# Binder edits against a Bdellovibrionales DUF192 protein

The target was a DUF192 domain-containing protein from Bdellovibrionales.

Target sequence: MKLINKNNSKTLSSKVHIAKNFSSRLKGLMFSNPLEGDHCLWISQCKSVHSCFMKFTLDILFVDKKLKVVKIITDFKPWRVTSICMKSDSVFEFSAGKLNNIKVGDHLLVQKTE

Starting minibinder: EPPSPSLRRKMRQALRMLSRAAKKGENEAAAMEKFHALLAELAGNEELMQRFMRAVKKVLEGDASAEEAEEEEEEEE

Predicted starting complex, target first:
């Protein structure tokens, strides 16, 4: 799956990994090596992010149910927790420095790859 | 600095809720809310935050079945 910014047609991520079950949503990227290139993790039902046990710094997109970006955090260091983003329905996490051409209010599209 | 007795009880309760949600699917939304609320409370204390998250790691690795028996020993209070 790819992640695309609908507002400018730019690809934000060539590979979207999904965390849907409770354990994967709780774990996030804990203990993981840095994400390759522009890969991201999509965590469903998420209003707050932690970076505990992370080995790298994160860039984070908080989105509502319509995949509209409601909050952006860059350079989120390990061993931190965000405040609760009440507008958020899900979150996309990236290795720091990978988010470009995105602003609050943009709409995202998750597209299958063949 | 050691946690207050009440904070220590909150940490244990959160771990029990997380274990039940992870293993049995019980009260997943409540468990996630409890987790984030407690983690935010601990954010000003790196040592406690790390201690709590080490225990969460054990829950995620499946050690919680043995830990449920040990948690019962701590309920005498």
């Amino acid at each position: 799956m790819k992640l695309i910014n609908k507002n400018n047609s730019k690809t934000l991520s060539s590979k979207v990994h999904i965390a849907k079950n409770f354990s994967s949503r709780l774990k996030g990227l804990m203990f993981s090596n840095p994400l390759e290139g522009d890969h991201c993790l999509w965590i469903s039902q998420c209003k707050s992010v932690h970076s505990c046990f992370m080995k790298f710094t994160l860039d984070i997109l908080f989105v509502d149910k319509k995949l509209k970006v409601v909050k952006i955090i860059t350079d989120f260091k390990p061993w931190r927790v965000t405040s609760i983003c009440m507008k958020s329905d899900s979150v996309f996490e990236f290795s720091a420095g990978k988010l470009n051409n995105i602003k609050v209010g943009d709409h995202l599209l998750v597209q299958k790859t063949e | 600095e050691p946690p207050s007795p009440s904070l220590r009880r909150k940490m244990r309760q959160a771990l029990r809720m997380l274990s039940r949600a992870a293993k049995k699917g019980e009260n997943e939304a409540a468990a996630m809310e409890k987790f984030h609320a407690l983690l935010a409370e601990l954010a000003g204390n790196e040592e406690l935050m790390q201690r709590f998250m080490r225990a969460v790691k054990k829950v995620l690795e499946g050690d919680a079945s043995a830990e449920e028996a040990e948690e019962e020993e701590e309920e005498e209070e």

Every structure and outcome here was computed, and none was measured at the bench.

## The target's helix and neighbouring loops

The first candidate combined L18V, A40R and E46R. Binder L18, on helix 1, lay against target F22 and L26; A40 grazed target V81, and E46 had no steady partner. The modelled complex seemed more tightly bound, and this became the current lead. V18 kept both contacts, R40 hydrogen-bonded to target S48, and R46 lay on target W79, despite the like charge of nearby R80. The arginines' reach probably helped.

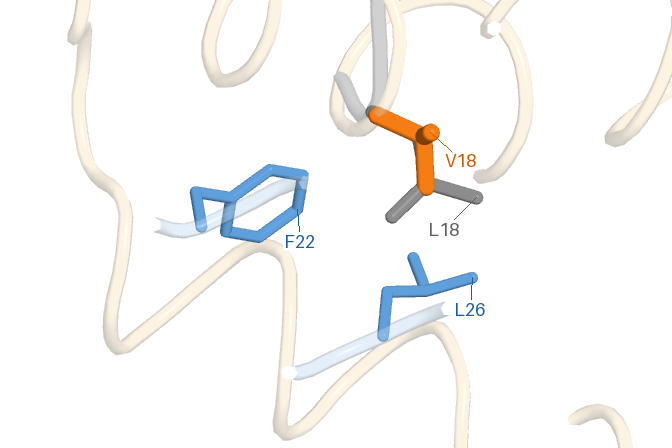
L18V beside target F22 and L26, with the old side chain gray, the new one orange and target residues blue. These views use one predicted model apiece and draw its polar contacts as dashes; the text counts only contacts that most of the models share.

Next came R40I, M53A, K57L and D63E. R40 had engaged target S48 and V81, M53 target C52, F53 and W79, and K57 target F31; D63 was free. Predicted binding was weaker than the current lead's. I40 touched target V81, S83 and I84 but gave up the hydrogen bond, while A53 lost target F53. Either loss could have mattered.

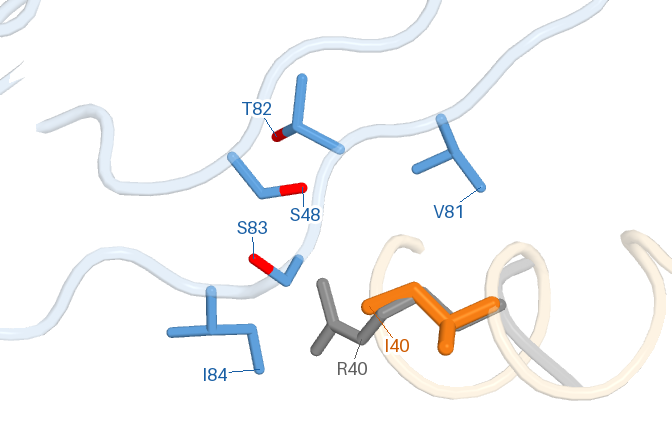
R40I with target S48, V81, T82, S83 and I84.

K24D, Q50R and M53A changed a noncontacting lysine, a glutamine on target W79, and that same helix 3 methionine. The binder showed a predicted loss in affinity. R50 added target F53, but A53 no longer reached W79. Alanine may have left this hydrophobic patch underfilled.

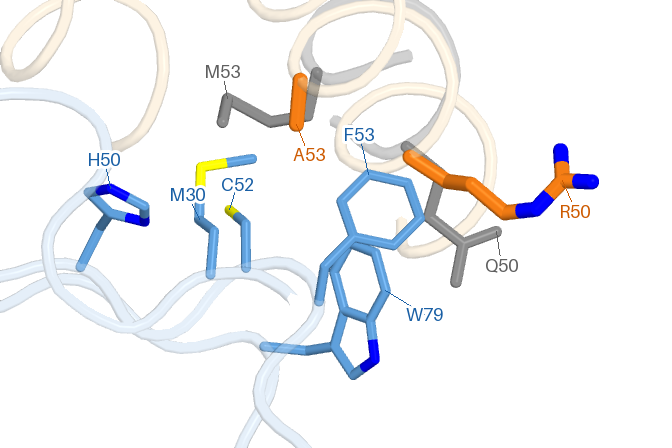
M53A and Q50R with target M30, H50, C52, F53 and W79.

M32E, R46H and R54K replaced residues lying, respectively, on target F22, R25 and L26, on W79, and on F53. In the model, this candidate bound far worse. E32 formed a salt bridge with target R25 but left F22, H46 only brushed W79, and K54 kept its contact. The charge pair apparently could not repay the lost packing.

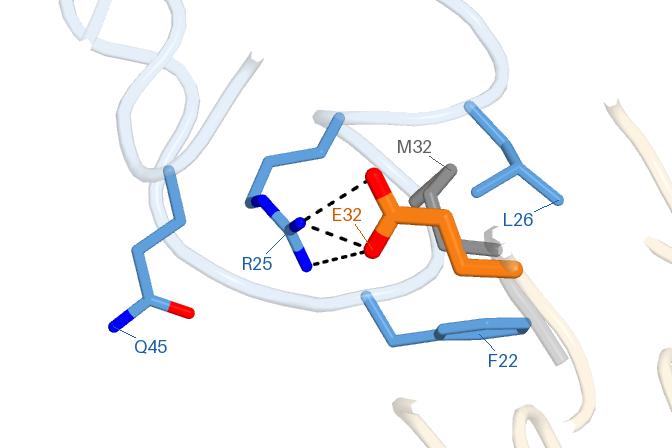
M32E with target F22, R25, L26 and Q45.

A22V, F35W and R40M altered an alanine on target F22, a phenylalanine on target L26 and H50, and the arginine bonded to S48. Predicted binding was far below the current lead's. V22 and W35 kept their partners, though their bulk may have strained the fit. M40, like isoleucine, traded the hydrogen bond for nonpolar contact.

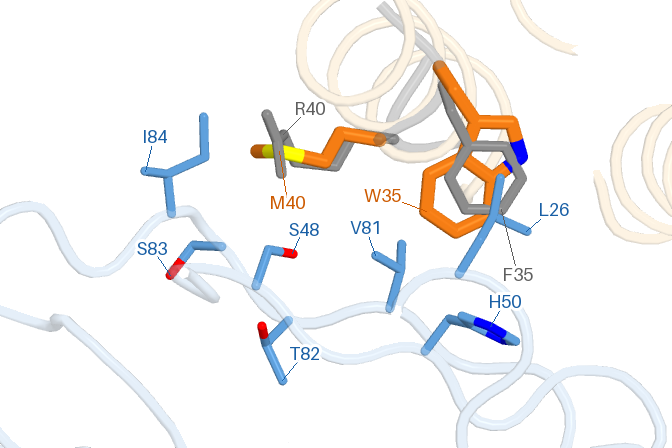
R40M and F35W with target L26, S48, H50, V81, T82, S83 and I84.

## The rim and the centre of the interface

Of the residues changed by L42I, Q50R, E61D and E70I, only Q50 had a steady partner, target W79. The computed complex seemed more tightly bound, and all four edits joined the current lead. R50 stayed on W79, D61 formed a salt bridge with target K27, and binder E28 gained another with target R25. Pairing with these basic residues plausibly drove the gain; Q50R had also appeared in a weaker candidate.

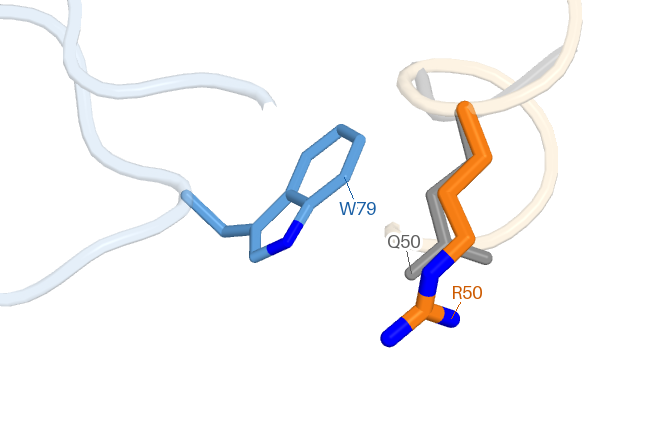
Q50R beside target W79.

Another candidate carried M32D, L39W, R50E and K57F. M32 had covered target F22, R25 and L26, and L39 target H50, C52 and V81; R50 and K57 rested on target W79 and F31. It was predicted to bind far less tightly, and no reliable binding arrangement emerged. Charge at 32 and crowding at 39 were reasonable suspects.

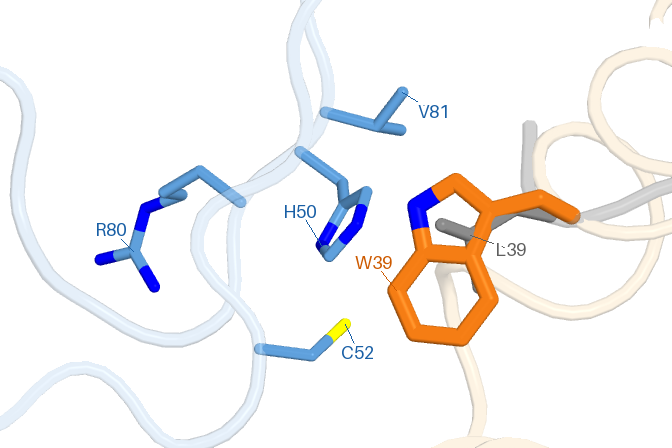
L39W with target H50, C52, R80 and V81.

L38V, D63E and E75A changed residues in helix 2, a loop and helix 4, none in steady contact with the target. Predicted affinity rose, making this the current lead. The new side chains found no partners either, and binder R54 slipped from target F53, so the contacts did not explain the gain.

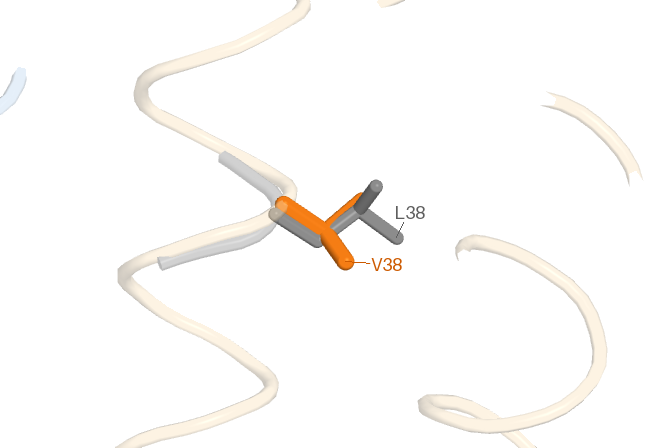
L38V, with no target residue close enough to be drawn.

## Across the target's helix and toward V81

A22I, E28H and L60Q all faced the target's helix. A22 and E28 touched its F22, E28 also paired with R25, and L60 spanned F22, S23, L26 and K27. This candidate was expected to bind worse. I22 and H28 still met F22, and Q60 hydrogen-bonded to S23, but the leucine's packing and both salt bridges disappeared, probably outweighing the new bonds.

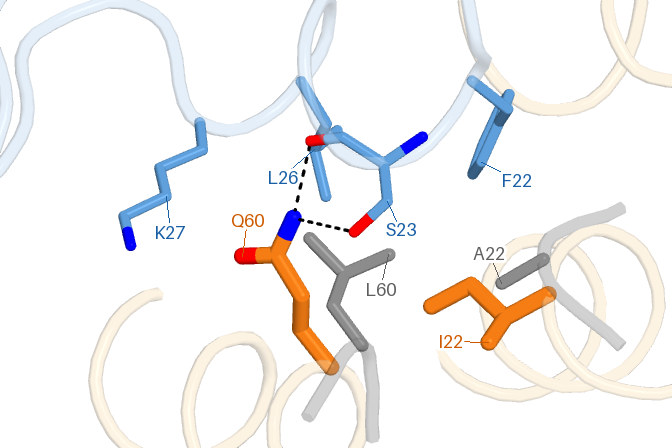
L60Q and A22I with target F22, S23, L26 and K27.

R40Y, A43F and L60F brought in aromatic rings. R40 had hydrogen-bonded to target S48 and the T82 backbone, A43 grazed V81, and L60 lay along the target's helix. Against the current lead, predicted binding was far worse. Y40 lost both bonds, F43 met target R80 and V81, and F60 shifted from F22 and S23 toward M30. The E28 salt bridge also broke, suggesting that the rings disturbed the fit.

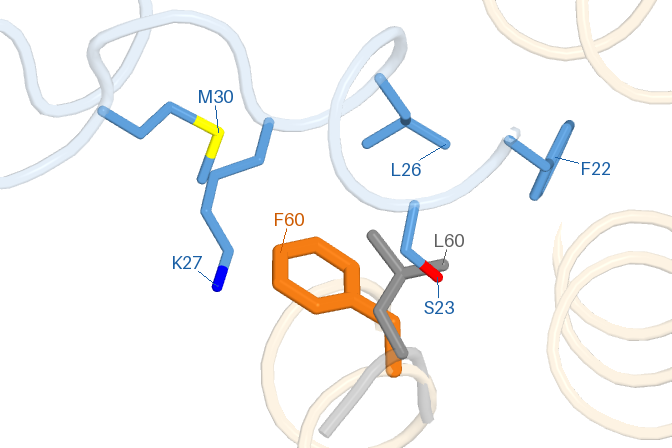
L60F with target F22, S23, L26, K27 and M30.

F35Y, L39S, K57E and L60F changed the pair flanking target H50, the lysine on target F31, and the leucine on the target's helix. The modelled complex seemed far more loosely bound, with no trustworthy placement of the binder. Adding hydroxyls at 35 and 39 may have spoiled the hydrophobic centre.

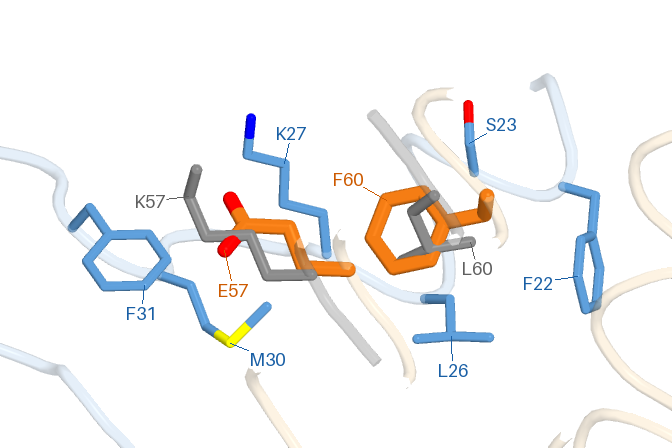
L60F and K57E with target F22, S23, L26, K27, M30 and F31.

## Around target H50, C52 and F53

F35V, A43V, M53E and L60A came together. F35 had bridged target L26 and H50, A43 skimmed V81, M53 covered M30, C52 and F53, and L60 met the target's helix. Predicted binding fell far below the current lead's. V35 lost H50, E53 lost M30, and V43 and A60 made only glancing contact. Binder E33 found target K47, evidently too little to offset the thinner packing.

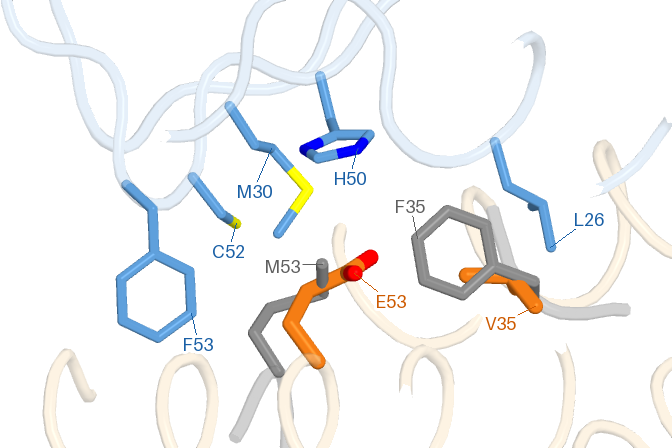
M53E and F35V with target L26, M30, H50, C52 and F53.

V18Q, A21I, L39Y and R50D replaced two small residues on target F22, the leucine among target H50, C52 and V81, and the arginine on W79. The computed loss in affinity was large, and the binder could not be placed with confidence. Tyrosine, like tryptophan, may have been too big at 39, though the other edits could have contributed.

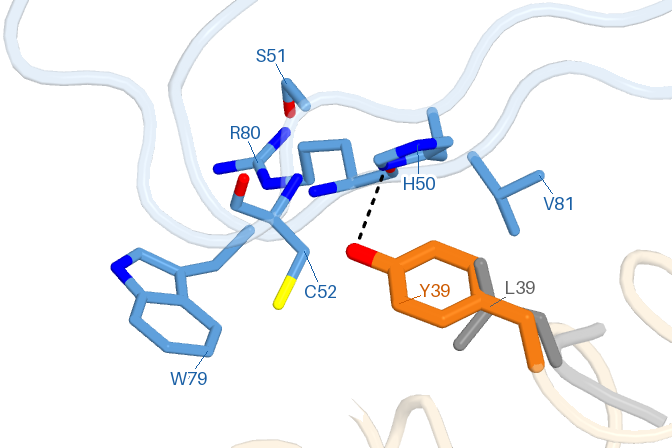
L39Y with target H50, S51, C52, W79, R80 and V81.

V18L, M49F and M53F enlarged the valine on target F22 and L26, the methionine on W79, and the methionine on M30, C52 and F53. The model had this candidate binding far worse. L18 kept its partners, and the rings at 49 and 53 added target C52 and H50, respectively. However, binder L39, V56 and L60 each lost a contact, as though the rings had displaced their neighbours.

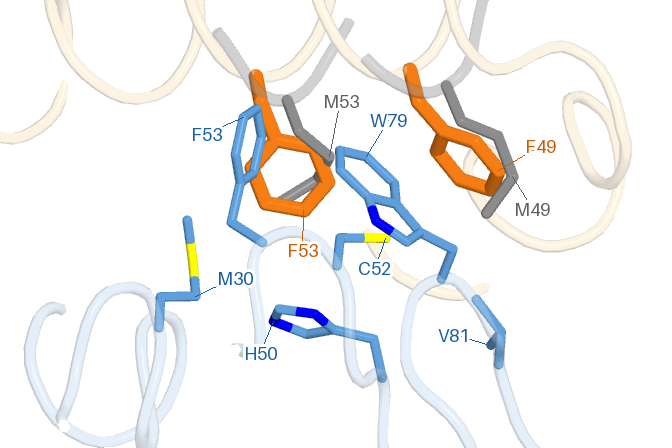
M53F and M49F with target M30, H50, C52, F53, W79 and V81.

M49L, R54W and K57M changed helix 3 residues that touched target W79, F53 (only lightly) and F31. Predicted binding was about equal to the current lead's, and the edits were not kept. L49 added target C52, W54 settled on F53, and M57 added K27 and M30. Losses elsewhere, including the E28 salt bridge, may have cancelled those gains.

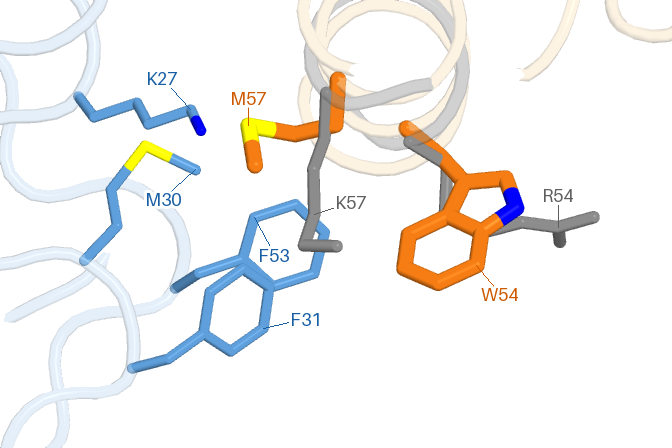
K57M and R54W with target K27, M30, F31 and F53.

F35R, L39S and A43R put polar groups on helix 2, where the old residues had collectively met target L26, H50, C52 and V81. The predicted complex seemed far more loosely bound. R35 kept its partners, S39 retained only V81, R43 found none, and binder R40 lost its bond to target S48. This patch probably needed its nonpolar cover.

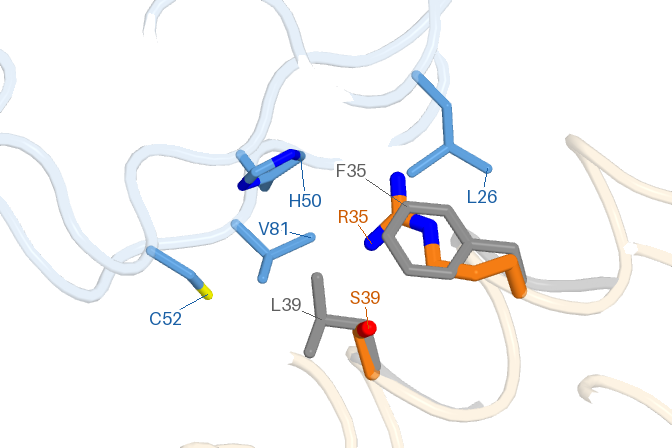
L39S and F35R with target L26, H50, C52 and V81.

## What the target wants

The best design overall was the eighth candidate, carrying L18V, L38V, A40R, L42I, E46R, Q50R, E61D, D63E, E70I and E75A. It had a confidently modelled interface and was predicted to bind far better than the start.

Final sequence: EPPSPSLRRKMRQALRMVSRAAKKGENEAAAMEKFHAVLREIAGNRELMRRFMRAVKKVLDGEASAEEAIEEEEAEE

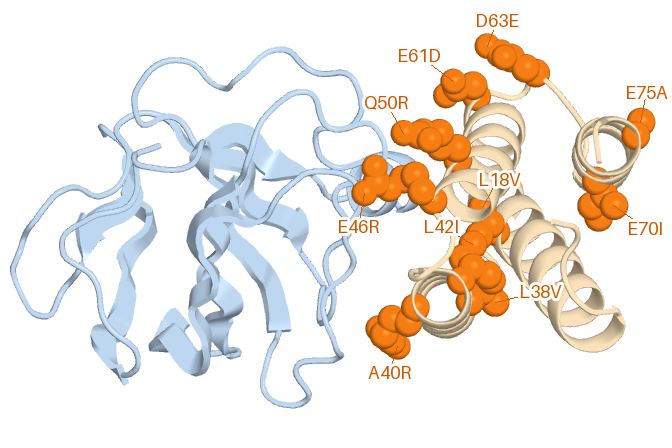
The final complex, with the target pale blue, the binder pale orange and side chains that differ from the start as orange spheres.

Because edits always came in groups, preferences at single positions remained inferences. The predictions favored a closely fitted hydrophobic centre: small binder residues at 18, 21 and 22 around target F22, M32 and L60 on the target's helix, F35 and L39 against target H50, and a flexible M53 over target M30, C52 and F53.

Around that centre, they favored arginine at binder 40 for hydrogen bonds to target S48 and T82, arginines at 46 and 50 along target W79, and acids at 28 and 61 facing target R25 and K27. Positions 49, 54 and 57 tolerated a joint change to other hydrophobic residues. The changes to avoid, on these predictions, were losing R40, shrinking the central side chains, making them polar, or replacing them with bulkier rings, even where that added contacts.